Biochemist: How does a small binder cover exposed hydrophobic side chains while also satisfying the charges and backbone groups around them? That is the problem at this site on UPF0102 protein AVW16_08550, from Neisseriales.

The target sequence is MKANARGRPYEDAAVALLTRAGLTLCARNWHCRGGEIDLVMRDGATWVFVEVRQRRSAAFGGALESINESKCRKLRHAAAVFLMDHGIDAPCRIDAVLFEGDAPPKWLKNIVA

The 72-residue starting minibinder, our first baseline, is LRIEVFPDGRVELEQTARAGRNSALGWLWLADELARNRDRLLRGLSPAEARRRLMEVFREQRRAAREAYRRR

Backbone model:
Amino acid sequence: MKANARGRPYEDAAVALLTRAGLTLCARNWHCRGGEIDLVMRDGATWVFVEVRQRRSAAFGGALESINESKCRKLRHAAAVFLMDHGIDAPCRIDAVLFEGDAPPKWLKNIVA
Amino acid sequence: LRIEVFPDGRVELEQTARAGRNSALGWLWLADELARNRDRLLRGLSPAEARRRLMEVFREQRRAAREAYRRR
């Protein structure tokens, strides 16, 4: 894993999971001022912005970490910039793919709000 | 845009496949506004009132989105 590669193997696994489910990869590690998007996918006409996260098994907590609001805000911002930069006027949503230990990944759809 | 407000105060937002022009930006900015200002926007409102308020904000965000697209 190279420097700045924040879970590249997990991102690869997320792409495989999502493409098997029928989504199409459009971009990876997209950056703008004030935010970043791990994966940009298409689900038919819908643009899907995906956050990929990994967790070691938590000794004292539940299986999922609550998504940090600051991170969500940056993801929403980056998604908005992506749509504007590419002139996209089509539906969108924000999903997450979570990896915890050796458990199967969890795909959480429409994690906004 | 589908907005559901539950009796316990939870809000679910879902962009429909046939959303109108500028609805994706409008939806993203509504979600951002809700995350930052939930109490200011919704305190004291019934679920039905809250839904109407959020739809009003969404329309405002869609209008703002039209300007943002023109400036790109």

Structural biologist: Every structure and binding outcome we discuss is computed, not measured.

Biochemist: The first round changes binder Ala35 to Arg. This alanine, in the first helix, grazes target Glu69 and Arg76.

Structural biologist: That is predicted to diminish binding greatly, and no reliable complex emerges. A long, positive side chain may be unwelcome beside target Arg76.

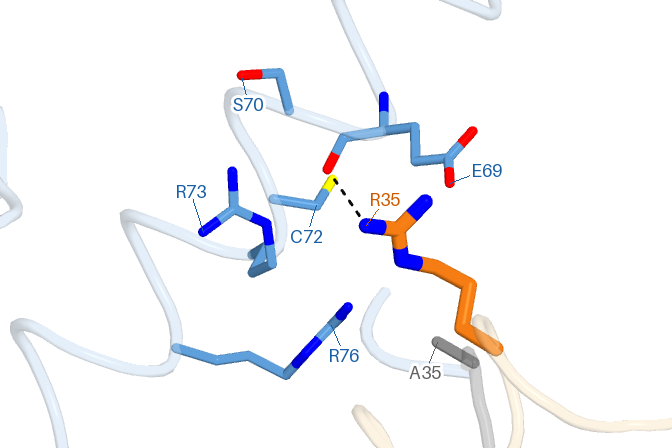
Binder Ala35 to Arg, with the old side chain gray, the new one orange, and target residues including Glu69, Arg73 and Arg76 blue. Here and below, any dashes link polar atoms that lie close in one sampled model; the text follows the consensus of the predictions, so the two can differ.

Biochemist: What about binder Val11 to Leu, Leu34 to Ser and Arg72 to Lys? Val11, on the second strand, brushes target Ala113, helical Leu34 has no stable partner, and terminal Arg72 rests on target Met84.

Structural biologist: The variant ranks far worse and cannot be placed with confidence. Serine might weaken the binder's own helix, but the three effects are inseparable.

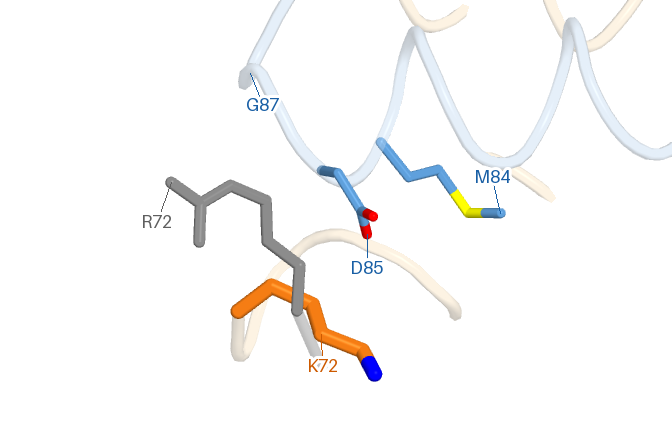
Binder Arg72 to Lys, overlaid on the baseline pose, near target Met84 and Asp85.

Biochemist: Next come binder Gln15 to Phe, Thr16 to Ser and Tyr69 to Arg. Loop residues Gln15 and, faintly, Thr16 touch target Pro91, and Gln15 hydrogen-bonds to the Cys92 backbone. Tyr69, in the second helix, meets target Met84 and Ile88, bonding to the latter's backbone.

Structural biologist: Predicted binding is far weaker, with no dependable pose. Two hydrogen-bonding side chains are replaced at once, and either loss could matter.

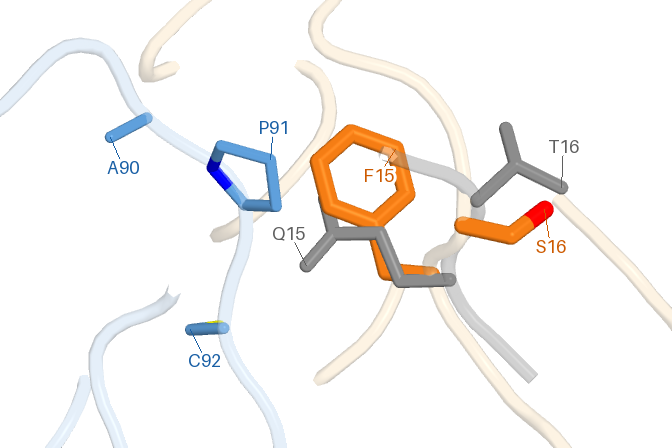
Binder Gln15 to Phe and Thr16 to Ser, beside target Pro91 and Cys92.

Biochemist: And binder Thr16 to Trp, Arg21 to Tyr and Ala24 to Val? Thr16 skims target Pro91, while in the first helix Arg21 skims target Asp89 and Ala24 sits against Cys92.

Structural biologist: This ranks far worse too, leaving the geometry uncertain. All three replacements are bulky, so crowding is plausible.

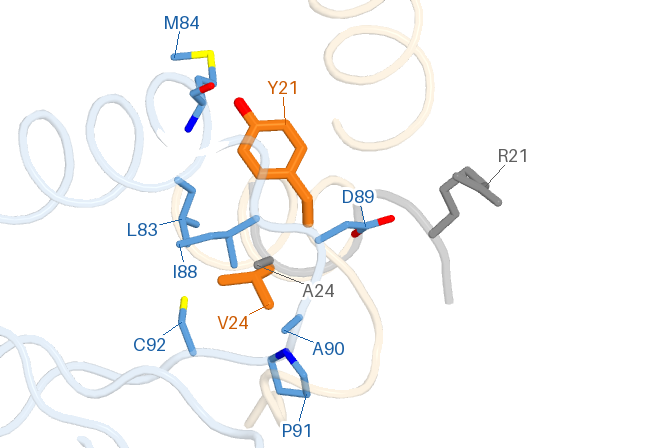
Binder Arg21 to Tyr and Ala24 to Val, overlaid on the baseline pose, near target Asp89 and Cys92.

Biochemist: Binder Asp32 forms a salt bridge with target Arg76. Suppose we combine Asp32 to Thr with Arg72 to Tyr, next to target Met84?

Structural biologist: Together they are predicted to diminish binding sharply. No trustworthy pose remains. Threonine cannot supply the bridge's negative charge, a likely cost, though the tyrosine may contribute.

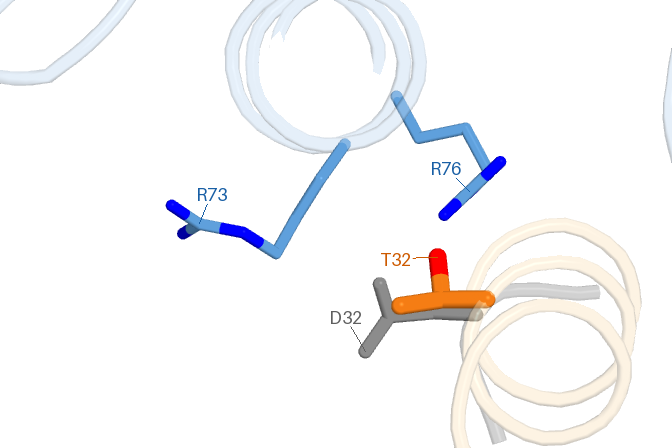
Binder Asp32 to Thr, overlaid on the baseline pose, near target Arg73 and Arg76.

Biochemist: How about binder Gln15 to Phe with Arg21 to Gly? The glutamine engages target Pro91 and Cys92, and the arginine just reaches Asp89.

Structural biologist: The pair ranks far worse, without a convincing complex. Both variants with Phe15 fare badly, suggesting that the target backbone needs a polar partner here, although neither isolates that mutation.

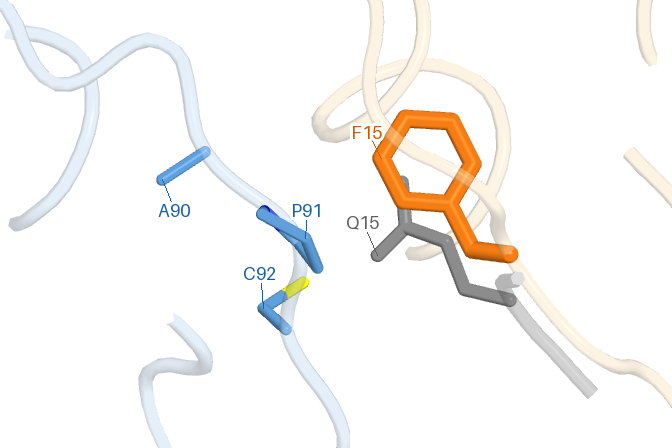
Binder Gln15 to Phe, with target Ala90, Pro91 and Cys92.

Biochemist: What does binder Ser23 to Arg do alone? The serine, early in the first helix, lightly touches target Asp89.

Structural biologist: It is predicted to diminish binding. Arginine also only brushes Asp89, forming no salt bridge, and the contacts don't explain the decline.

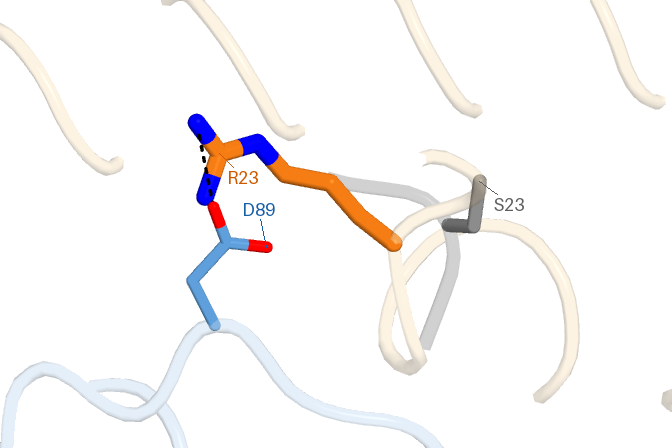
Binder Ser23 to Arg, near target Asp89.

Biochemist: Now take binder Gln15 to Asn and Gly20 to Asn, both in the loop. Gln15 meets target Pro91 and Cys92, and Gly20 grazes Asp89.

Structural biologist: This design is predicted to bind more tightly and becomes the baseline. Asn15 keeps the Pro91 contact and backbone hydrogen bond, and adds packing against Cys92. Asn20 remains peripheral. Binder Asn22 loses its backbone bond to target Asp89, and binder Tyr69 its packing against Ile88. The shorter amide at 15 may fit more snugly, but the gain belongs to the pair.

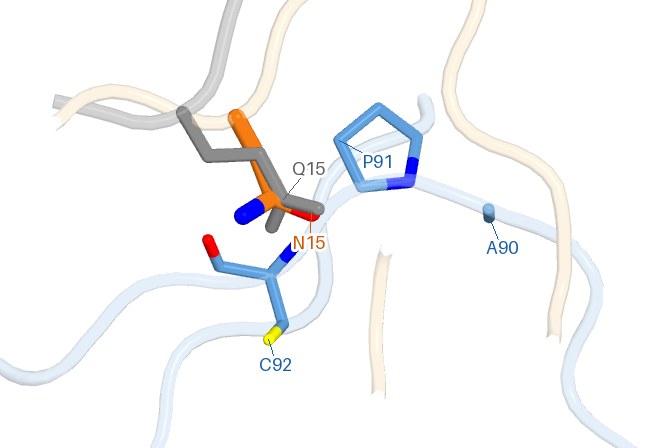
Binder Gln15 to Asn, with target Ala90, Pro91 and Cys92.

Biochemist: From there, what of binder Asn20 to Asp, Asp32 to Asn and Arg72 to His? Asn20 skims target Asp89, Asp32 pairs with Arg76, and Arg72 now bridges to Asp85 besides touching Met84.

Structural biologist: That ranks worse. Asp20 stays marginal, and both salt bridges become hydrogen bonds. Lost charge pairing may outweigh new packing by binder Arg21 and Ala31 against target Asp89 and Arg76, respectively.

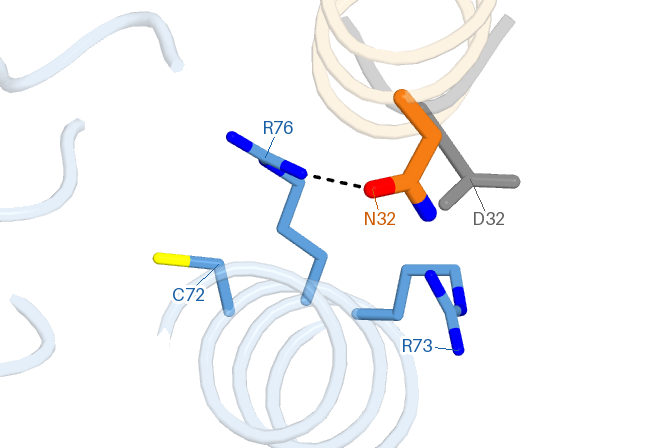
Binder Asp32 to Asn, near target Arg73 and Arg76.

Biochemist: And binder Tyr69 to Arg by itself? In this baseline the ring lies against target Met84.

Structural biologist: That single mutation is predicted to diminish binding severely, and the binder has no clear placement. Methionine's nonpolar side chain probably suits an aromatic ring better than a flexible, charged partner.

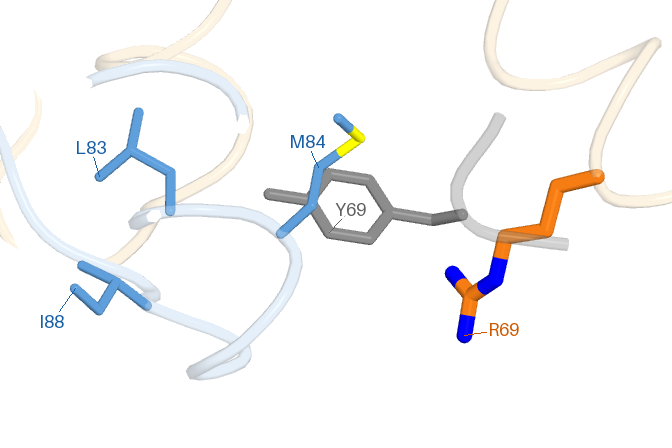
Binder Tyr69 to Arg, overlaid on the baseline pose, near target Leu83, Met84 and Ile88.

Biochemist: Consider binder Ala17 to Trp, Arg21 to Tyr and Ala24 to Met. Ala17 brushes target Pro91, Arg21 has a backbone hydrogen bond to Asp89, and Ala24 lightly meets Leu83, Ala90 and Cys92.

Structural biologist: The combination ranks far worse and yields no reliable structure. There may be too little room to enlarge those alanines.

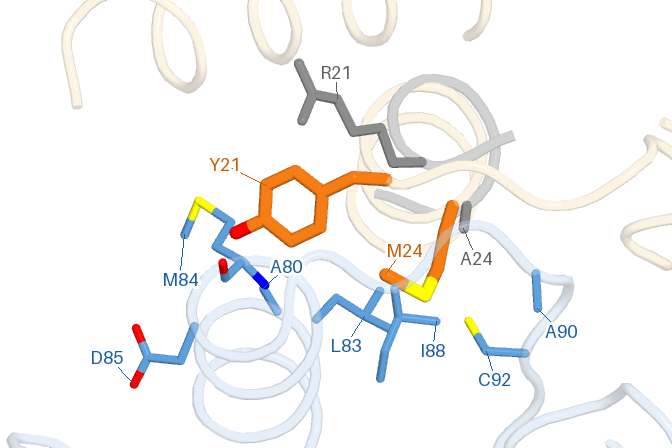
Binder Ala24 to Met and Arg21 to Tyr, overlaid on the baseline pose, near target Leu83, Ala90 and Cys92.

Biochemist: What about binder Ala17 to Tyr, by target Pro91, with Leu25 to Glu? The leucine, in the first helix, covers target Ala80 and Met84.

Structural biologist: The variant is predicted to bind much more weakly, with its pose unresolved. Burying a carboxylate on that hydrophobic patch should be costly, though tyrosine could also crowd the loop.

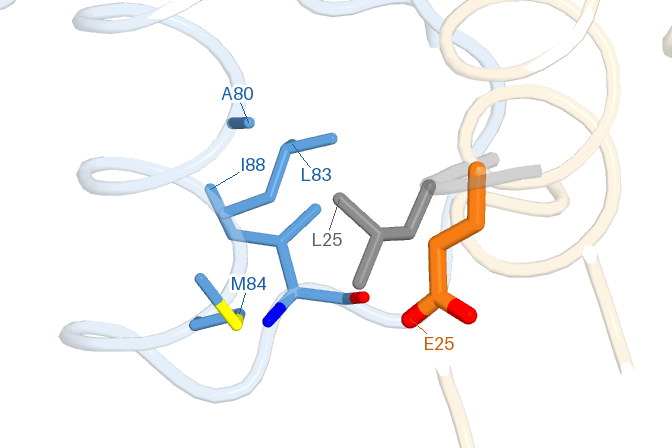
Binder Leu25 to Glu, overlaid on the baseline pose, near target Ala80 and Met84.

Biochemist: This round changes binder Trp27 to Tyr, in the first helix. The indole leans on target Cys92 and Arg93.

Structural biologist: The mutation is predicted to boost binding and joins the baseline. Tyrosine contacts target Cys92 and Val112 and hydrogen-bonds to Asn110. Binder Ala17 gains packing against target Pro91, and binder Tyr69 bonds to the Leu83 backbone. A smaller side chain may let the helix settle better.

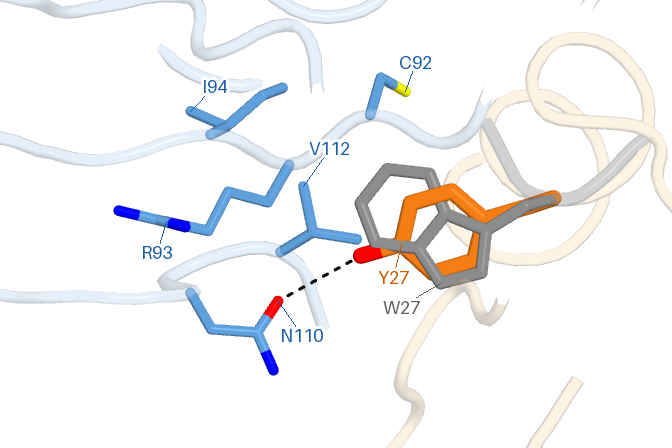
Binder Trp27 to Tyr, with target Cys92, Arg93, Asn110 and Val112.

Biochemist: Then binder Arg21 to Ala and Gly26 to Ala? Neither helical residue consistently touches the target now.

Structural biologist: They rank worse. Ala21 grazes target Asp89, Ala26 finds no partner, and binder Ala17 loses its packing against Pro91. The loop may shift, but the cause is unclear.

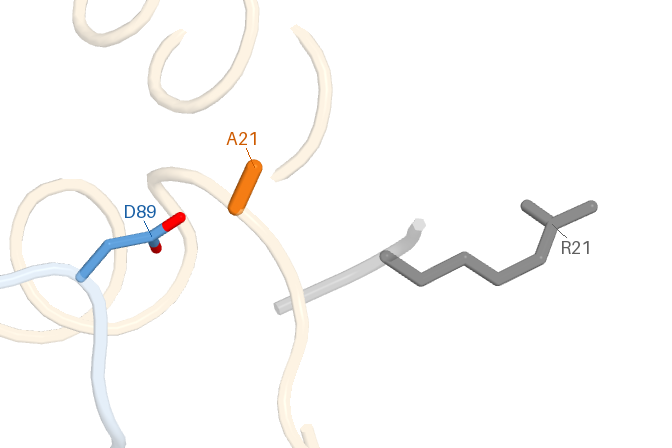
Binder Arg21 to Ala near target Asp89, with the old binder overlaid on the new pose.

Biochemist: What if binder Arg21 to Ala comes with Glu49 to Gln, in the second helix? Glu49 also lacks a steady target contact.

Structural biologist: Weaker binding is predicted, although Ala21 makes a backbone hydrogen bond to target Asp89. Both Ala21 variants remove positive charge near that aspartate, which might matter, but the contacts don't establish it.

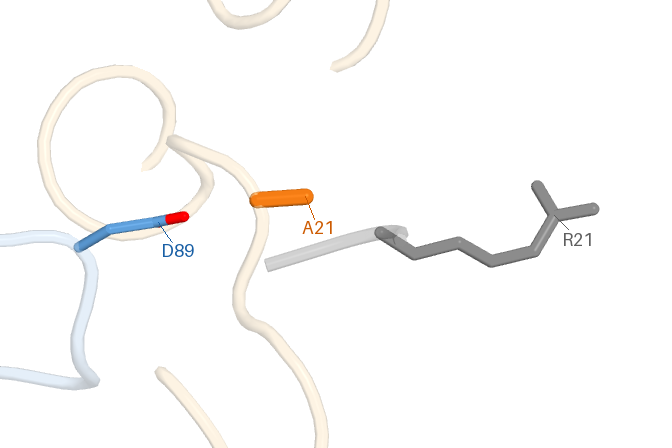
Binder Arg21 to Ala beside target Asp89, with the old binder superposed on the new pose.

Biochemist: How do binder Asn20 to Gly, Tyr27 to Ser and Ala64 to Arg fare? Only Tyr27 has steady target partners: Cys92, Val112 and Asn110.

Structural biologist: They are predicted to boost binding greatly, giving a new baseline. Ser27 merely brushes Cys92, Gly20 skims target Asp89 and Ala90, and Arg64 makes no lasting contact. Binder Ala19 now meets target Pro91, and binder Arg21 gains packing and a backbone bond with Asp89. Binder Ala17 and Ala24 lose their packing. Flexible glycine and small serine may let the loop reseat, though no mutation can take sole credit.

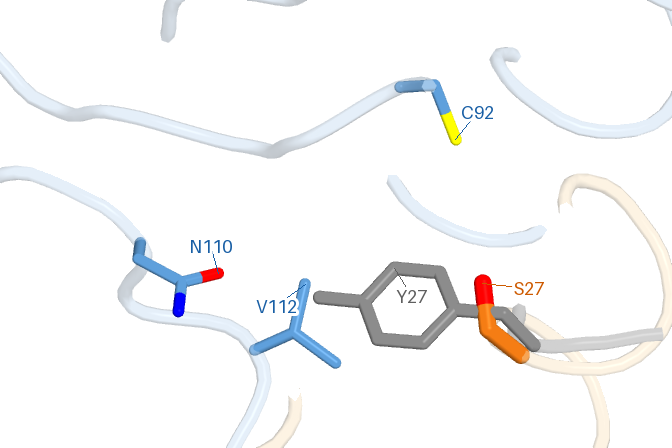
Binder Tyr27 to Ser, with target Cys92, Asn110 and Val112.

Biochemist: Which design ranks best overall?

Structural biologist: That one, which ranks far better than the start and has a confidently predicted interface. It carries Gln15 to Asn, Trp27 to Ser and Ala64 to Arg, with Gly20 restored.

Its sequence is LRIEVFPDGRVELENTARAGRNSALGSLWLADELARNRDRLLRGLSPAEARRRLMEVFREQRRRAREAYRRR

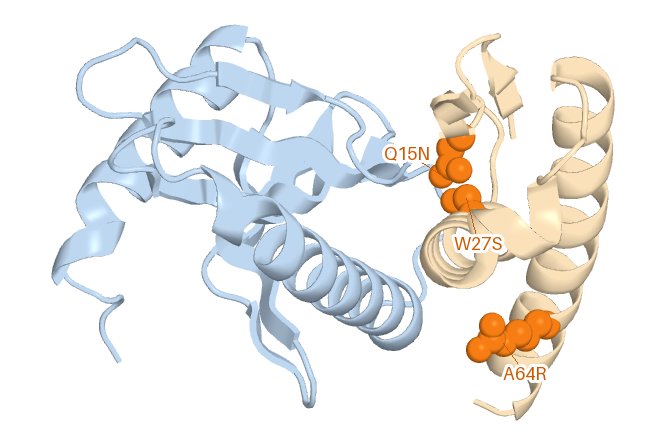
The whole final complex, with the target pale blue, the binder pale orange, and side chains that differ from the start as orange spheres.

Biochemist: So what does this target want from a binder?

Structural biologist: The predictions favor a hydrophobic center, with binder Leu25 and Leu28 covering target Ala79, Ala80, Met84 and Cys92, and aromatic Tyr69 against Met84. Around it, they favor a short amide at binder position 15 for the target's Cys92 backbone, and backbone bonds from binder Leu13 and Arg21 to target Asn110 and Asp89. Opposite charges complete the rim: binder Asp32 for target Arg76, and binder Arg72 for target Asp85. Binder position 27 does better with something smaller than tryptophan.

They disfavor arginine at binder positions 23, 35 and 69. Less certainly, since those mutations come in groups, they argue against bulk at 17 and 24, phenylalanine at 15, charge at 25, replacing Arg21, and neutralizing the salt bridges.